Editing a nanobody against a MarR family regulator

The target is a DNA-binding MarR family transcriptional regulator from Paraburkholderia, possibly just one domain of it.

Target sequence: MHQIAVRTDQLADAKTLGQTYLLALRGMKNLGKRLEDAFRPTGLSVLQFCIMTMLLDDSAPTVKDIATACQLEMSRVSDQVSLLARGRLIATSAPPEDRRIRRVALTEIGLNSVLQALVSWQALDVELANIFSEGAFCELAAQSSPASVRRYAGNSDRSHA

Starting nanobody, numbered sequentially along the chain: QVQLQESGGGLVQAGGSLRLSCAASGSLSKLYFMGWYRQAPGKQREFVAISYKSHTLDAGSVKGRFTISRDNAKNTVYLQMNSLEPEDTAVYYCNVYQRGRNYWGQGTQVTVSA

Every structure and every effect on binding described here comes from computation, not from experiment.

What does p.Lys53Arg/p.Leu57Phe do to the binder's CDR2? Lys53 hydrogen-bonds to the backbone of target Leu56, and Leu57 rests against target Leu115 and Gln116. Computed binding holds steady, so the start remains the running best. Arg53 keeps the hydrogen bond and adds a salt bridge to target Asp58, while Phe57 trades target Leu115 for Val119. Both edits preserve the side chain's general character, which may explain the tolerance.

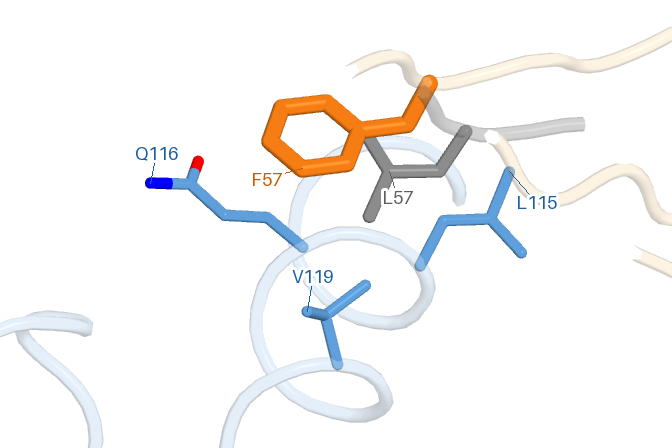
Close-up of p.Leu57Phe by target Leu115, Gln116 and Val119, with the old side chain gray, the new one orange and target residues blue. Dashes in these pictures mark polar contacts in a single prediction; the text counts only contacts that most of the models share.

How does p.His55Ser/p.Tyr97Arg fare? His55 in CDR2 touches target Leu111, while Tyr97 in CDR3 lies against target Leu118, Trp121 and Gln122, hydrogen-bonding to the tryptophan. The variant ties in silico and is not kept. Ser55 still reaches target Leu111, but Arg97 finds no lasting partner. A new contact between framework Tyr37 and target Gln122 may offset the loss.

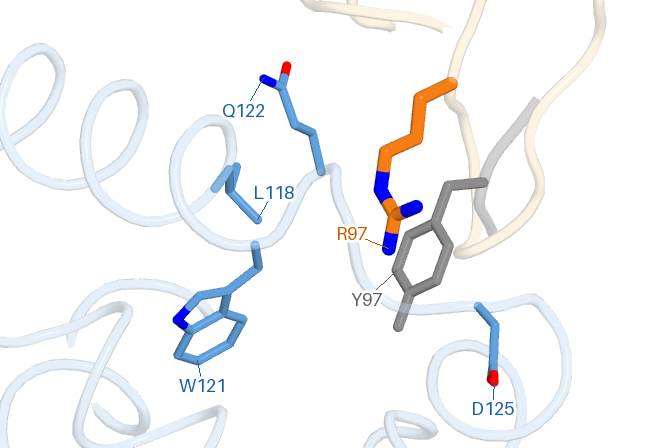
p.Tyr97Arg with target Leu118, Trp121, Gln122 and Asp125.

What about p.Leu31Asn/p.Leu57Ala/p.Asn102Thr, one edit in each CDR? Binder Leu31 meets target Asp57, binder Leu57 meets target Leu115 and Gln116, and binder Asn102 hydrogen-bonds to target Gln122 and Asp125. Computed binding goes down. The nanobody repositions, and all three new residues only graze the target, so the cost may be spread among them.

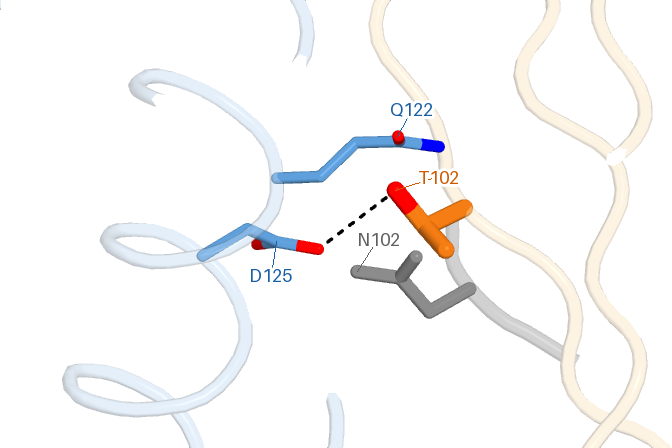
p.Asn102Thr beside target Gln122 and Asp125.

What if CDR2 becomes more hydrophobic through p.Lys53Leu/p.Thr56Phe? Binder Lys53 has its hydrogen bond to the target backbone, and Thr56 skims target Asn112 and Leu115. This variant underperforms in silico. It cannot be placed reliably on the target, so contacts offer no explanation, although a leucine side chain cannot donate the bond that lysine does.

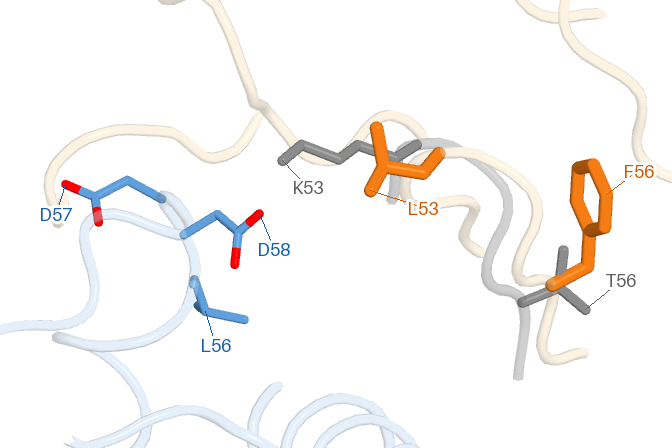
p.Lys53Leu/p.Thr56Phe, with target Leu56, Asp57 and Asp58.

Does p.His55Asn/p.Gly100Asp/p.Arg101Ser make a difference? His55 touches target Leu111; in CDR3, Gly100 brushes target Cys138 and Arg101 has no regular partner. Computed binding is essentially unchanged, and the start stays in place. Asn55 keeps its contact and adds hydrogen bonds to target Glu108 and Asn112, while the new CDR3 residues contribute little. Exposed hydrogen bonds often gain little because they replace bonds to water.

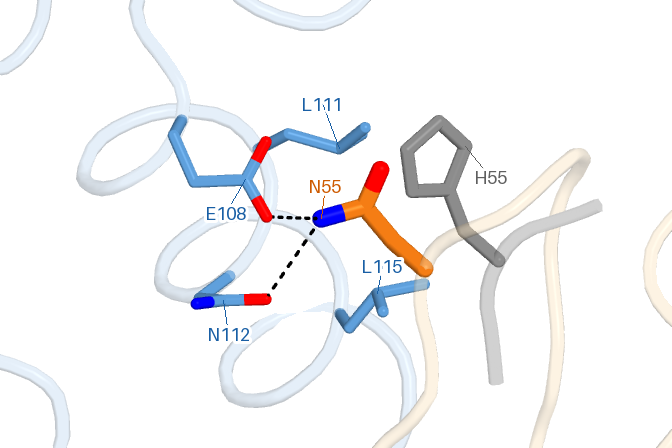
p.His55Asn among target Glu108, Leu111, Asn112 and Leu115.

What comes of p.Tyr52Phe/p.Asn102Trp? Tyr52 in CDR2 leans on target Leu56, and Asn102 in CDR3 bonds to target Gln122 and Asp125. Computed binding goes up, making this the running best. In a shifted arrangement, Phe52 reaches target Leu111 as well as Leu56, and Trp102 covers target Leu118 and Gln122. Binder Asn95 and Tyr97 lose hydrogen bonds, but burying leucines under aromatic rings plausibly outweighs that. Neither edit can be credited alone.

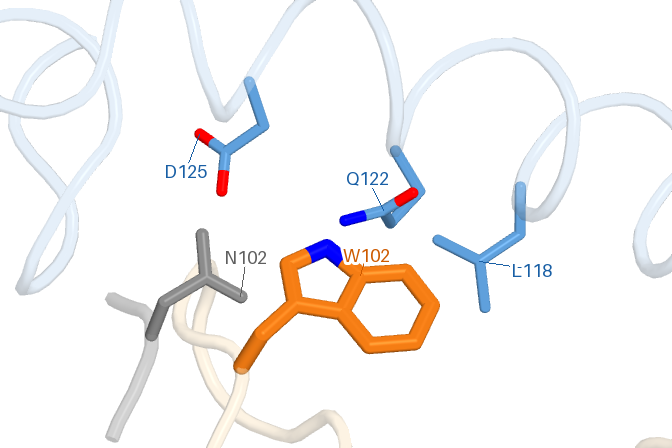
p.Asn102Trp near target Leu118, Gln122 and Asp125.

With those edits in place, what does p.Phe33Ile/p.His55Lys/p.Arg99Asn bring? Phe33 in CDR1 spans target Leu56, Leu115 and Leu118. His55 touches target Leu111 and hydrogen-bonds to Glu108, and Arg99 in CDR3 grazes target Glu134. The variant outperforms in silico and becomes the running best. As the binder resettles, Lys55 forms a salt bridge with target Glu108, Ile33 keeps only target Leu115, and Asn99 makes no lasting contact. Phe52 also gains target Leu115. The charge pair and repacking may both help.

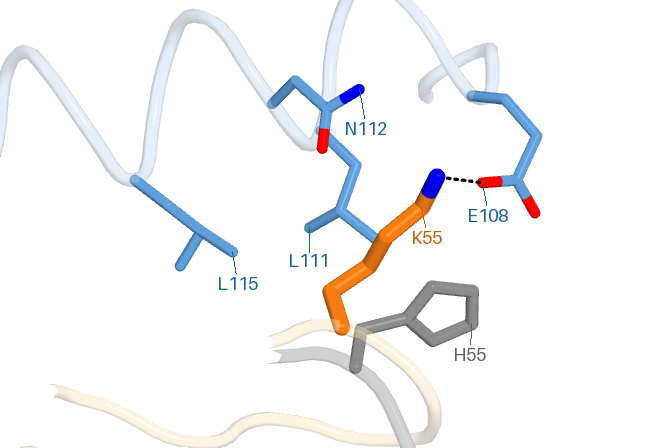
p.His55Lys with target Glu108, Leu111, Asn112 and Leu115, the old binder overlaid on the new pose.

How do two leucines, p.Ile33Leu/p.Lys53Leu, compare? Binder Ile33 sits against target Leu115, and Lys53 now has a salt bridge to target Asp58. Computed binding drops. The binder moves, Leu33 only brushes the target and Leu53 loses touch. Removing the positive charge beside an acidic target loop is a likely cost, though looser packing at 33 could matter too.

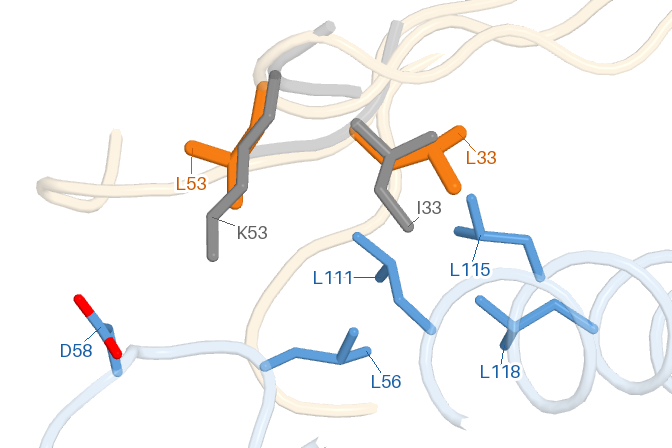
p.Ile33Leu/p.Lys53Leu with target Leu56, Asp58, Leu111, Leu115 and Leu118.

And p.Phe52Ile/p.Tyr103Gln? Binder Phe52 contacts target Leu56, Leu111 and Leu115, whereas Tyr103 in CDR3 hardly reaches target Arg158. The variant underperforms badly in silico. Ile52 misses target Leu111, Gln103 has no stable contact, and the displaced binder loses some CDR1 packing. A branched side chain probably cannot cover these leucines as a broad ring does.

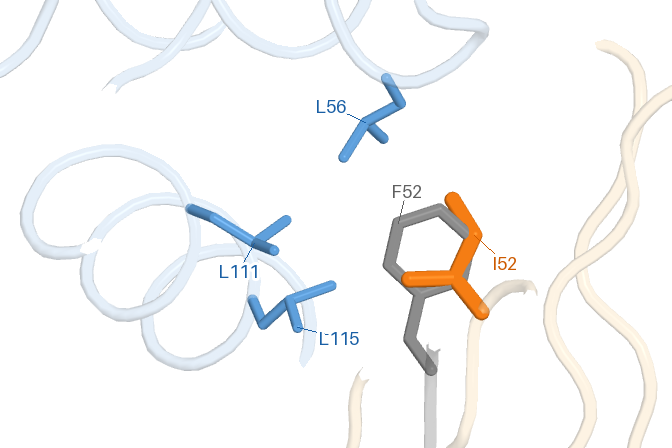
p.Phe52Ile against target Leu56, Leu111 and Leu115.

What happens with p.Asn95Thr/p.Gly100Arg, at two CDR3 positions that currently have no consistent target contact? Computed binding rises, and both edits join the running best. Thr95 still has no partner, Arg100 only skims target Thr53 and Met54, and binder Leu57 leaves target Leu115 as the complex adjusts. These contacts do not explain the gain.

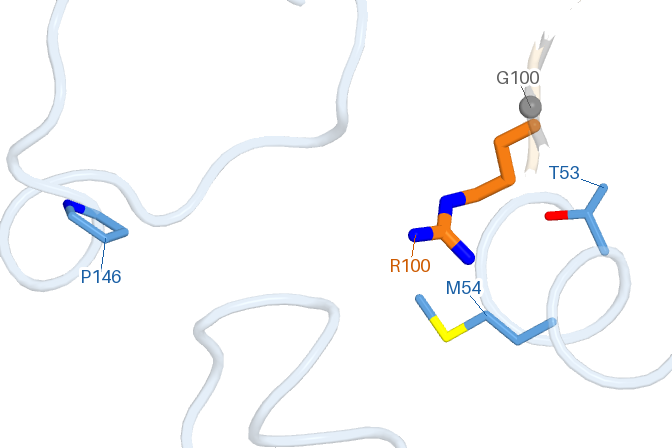
p.Gly100Arg near target Thr53, Met54 and Pro146.

What follows from restoring two original residues with p.Arg100Gly/p.Trp102Asn? Arg100 has its faint contacts, and Trp102 covers target Leu118 and Gln122, hydrogen-bonding to the latter. Down goes computed binding. Gly100 has no steady partner, and in the altered arrangement Asn102 bonds to target Gln122 and Asp125 but leaves Leu118. Framework Tyr37 gains hydrogen bonds too, yet the polar additions apparently do not make up for the lost side chains.

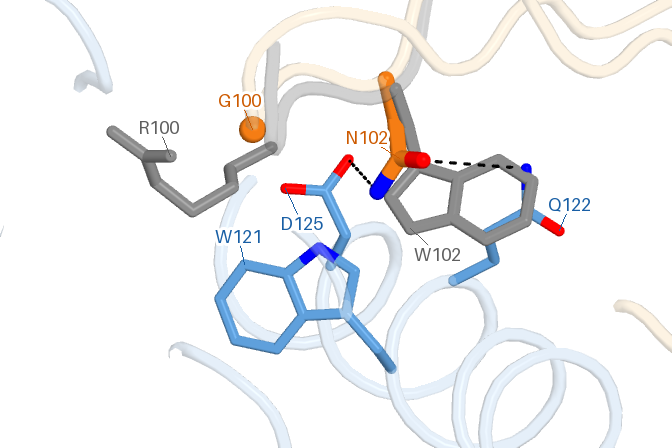
p.Arg100Gly/p.Trp102Asn with target Trp121, Gln122 and Asp125, the old binder overlaid on the new pose.

How does that reversion at 102 fare in p.Lys55Thr/p.Trp102Asn? Besides Trp102's contacts, this involves Lys55, which pairs with target Glu108, lies along Leu111 and hydrogen-bonds to Asn112. The variant underperforms the running best in silico. The binder shifts, Thr55 touches only target Leu115, and Asn102 again makes hydrogen bonds without covering target Leu118. The lost salt bridge and the lost ring are both plausible causes.

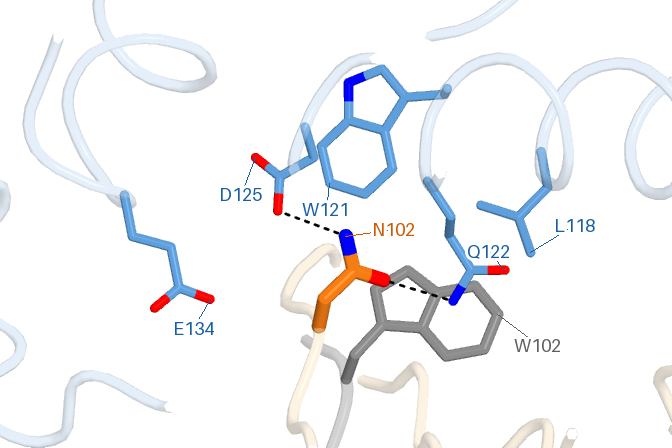
p.Trp102Asn with target Leu118, Trp121, Gln122, Asp125 and Glu134.

What do smaller side chains do in p.Ile33Ala/p.Phe52Val? Both old residues touch target Leu115, and Phe52 also covers target Leu56 and Leu111. Computed binding falls sharply. Ala33 scarcely reaches the target, Val52 misses target Leu56, and binder Lys55 loses its bond to target Asn112. The leucine patch is probably left underfilled.

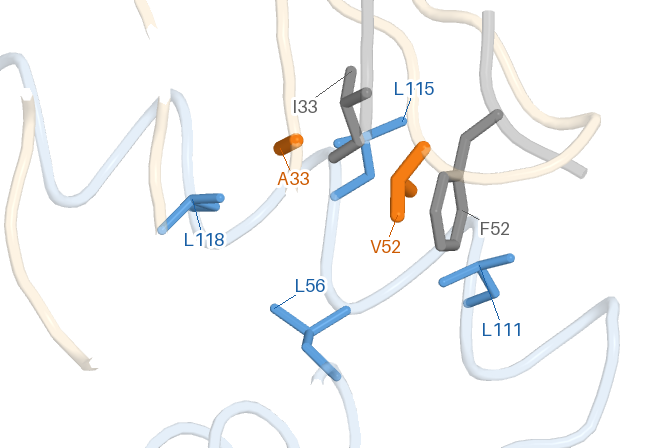
p.Ile33Ala/p.Phe52Val facing target Leu56, Leu111, Leu115 and Leu118.

Where does p.Ile33Phe/p.Lys55Leu/p.Leu57Ile land? Binder Ile33 meets target Leu115, Lys55 engages target Glu108, Leu111 and Asn112, and Leu57 touches target Gln116. It underperforms by a wide margin in silico. Phe33 spreads over three target leucines, and Leu55 and Ile57 both reach target Leu115, from which binder Ile50 withdraws. Crowding there, together with the loss of lysine's salt bridge and hydrogen bond, may outweigh the added hydrophobic contact.

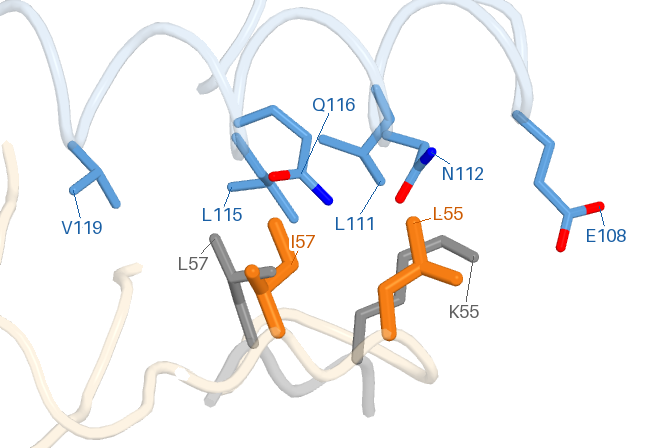
p.Lys55Leu/p.Leu57Ile with target Glu108, Leu111, Asn112, Leu115, Gln116 and Val119.

What if the CDR2 ring is relocated by p.Ile50Phe/p.Phe52Leu? Binder Ile50 rests on target Leu115, next to Phe52 and its three leucine partners. Computed binding declines. Both new side chains make only glancing contact, suggesting that shape and placement matter as well as hydrophobicity.

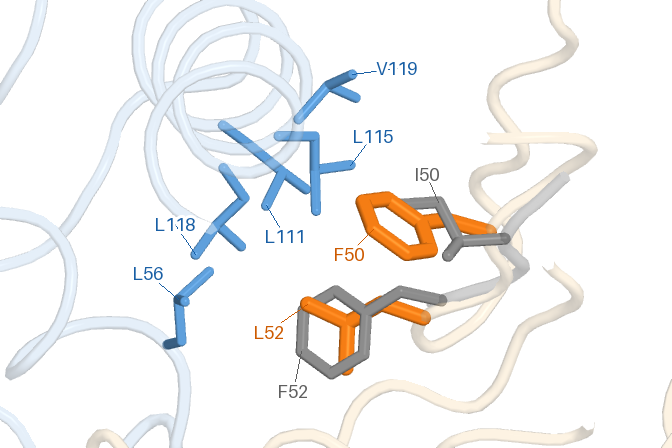
p.Ile50Phe/p.Phe52Leu with target Leu56, Leu111, Leu115, Leu118 and Val119.

How does the interface respond to p.Leu57Glu/p.Trp102Val? Binder Leu57 touches target Gln116, and Trp102 covers target Leu118 and Gln122. There is a large fall in computed binding. Glu57 keeps its contact but gains no salt bridge, while Val102 loses target Leu118 and the hydrogen bond to Gln122. An unpaired charge and a much smaller side chain could each be costly.

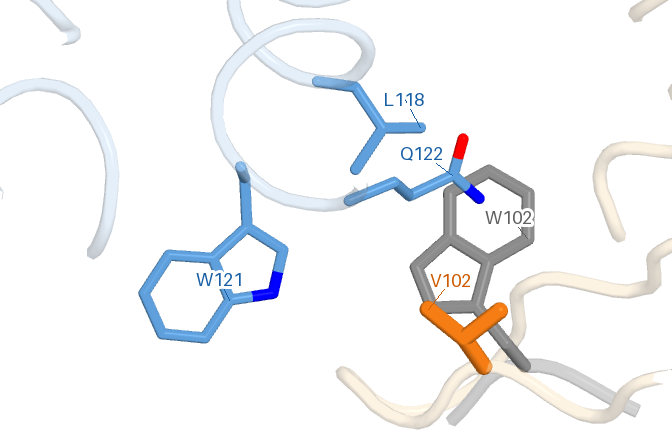
p.Trp102Val beside target Leu118, Trp121 and Gln122.

What is the effect of p.Ile50Leu/p.Phe52Asp, where both old residues face target Leu115 and Phe52 also meets Leu56 and Leu111? The variant heavily underperforms in silico. Leu50 makes only light contact and Asp52 retains just target Leu111. Binder Lys53 loses its salt bridge and Lys55 its bond to target Asn112. A carboxylate among leucines is expensive to strip of water and probably unsettles its neighbors.

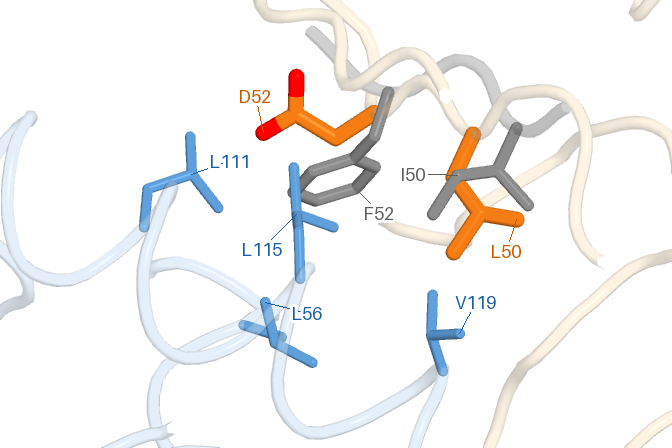
p.Ile50Leu/p.Phe52Asp with target Leu56, Leu111, Leu115 and Val119.

What does p.Lys53Trp/p.Leu57Thr do, given that binder Lys53 pairs with target Asp58 and Leu57 touches target Gln116? Computed binding goes down steeply. Trp53 finds no stable contact and Thr57 just grazes target Leu115. Bulk at 53 seems no substitute for charge, though the edit at 57 may share the blame.

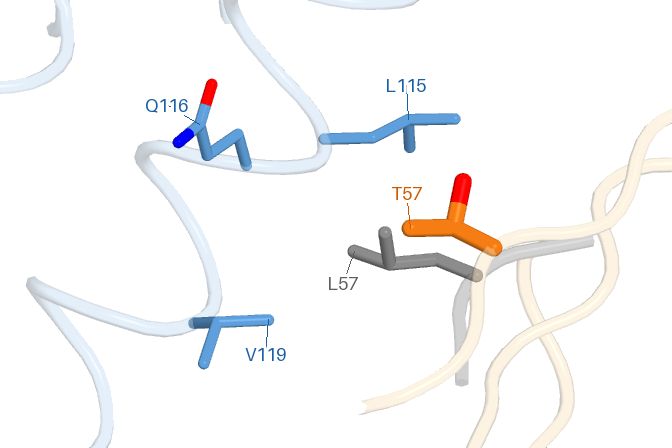
p.Leu57Thr near target Leu115, Gln116 and Val119.

The best design overall carries p.Phe33Ile/p.Tyr52Phe/p.His55Lys/p.Asn95Thr/p.Arg99Asn/p.Gly100Arg/p.Asn102Trp. It far outperforms the start in silico, with moderate confidence in its predicted interface.

Its sequence: QVQLQESGGGLVQAGGSLRLSCAASGSLSKLYIMGWYRQAPGKQREFVAISFKSKTLDAGSVKGRFTISRDNAKNTVYLQMNSLEPEDTAVYYCTVYQNRRWYWGQGTQVTVSA

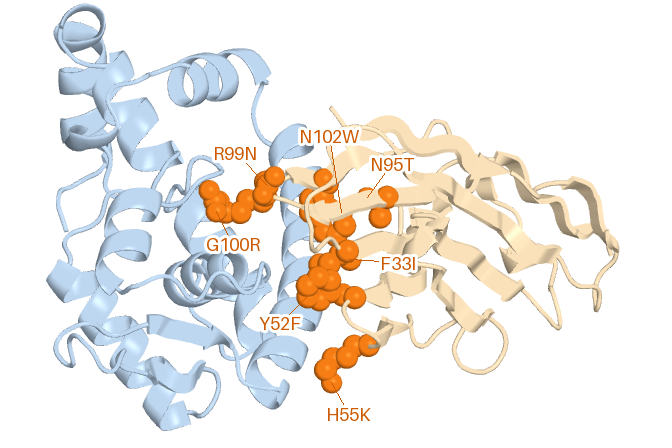
The whole final complex, with the target pale blue, the binder pale orange and side chains that differ from the start as orange spheres.

Every variant combines edits, so lessons about single positions are inferences. The predictions favor a closely fitted hydrophobic center: binder Phe52 across target Leu56, Leu111 and Leu115, supported by Ile33 and Ile50. They favor positive charges beside it, with binder Lys53 facing target Asp58 and Lys55 facing target Glu108. Further along the target helix, they favor a large aromatic at binder 102 over target Leu118 and Gln122, with binder Leu57 on target Gln116 and framework Phe47, Tyr37 and Trp104 meeting target Val119 and Gln122. Thr95 and Arg100 accompany a predicted gain for unclear reasons.

The predictions argue against smaller or charged residues at binder 52, shrinking 102, swapping either lysine for a hydrophobic residue, and putting small or acidic side chains at 57. Extra contacts alone are not enough to raise computed binding: the favored design covers the target's leucines while keeping its acidic neighbors paired.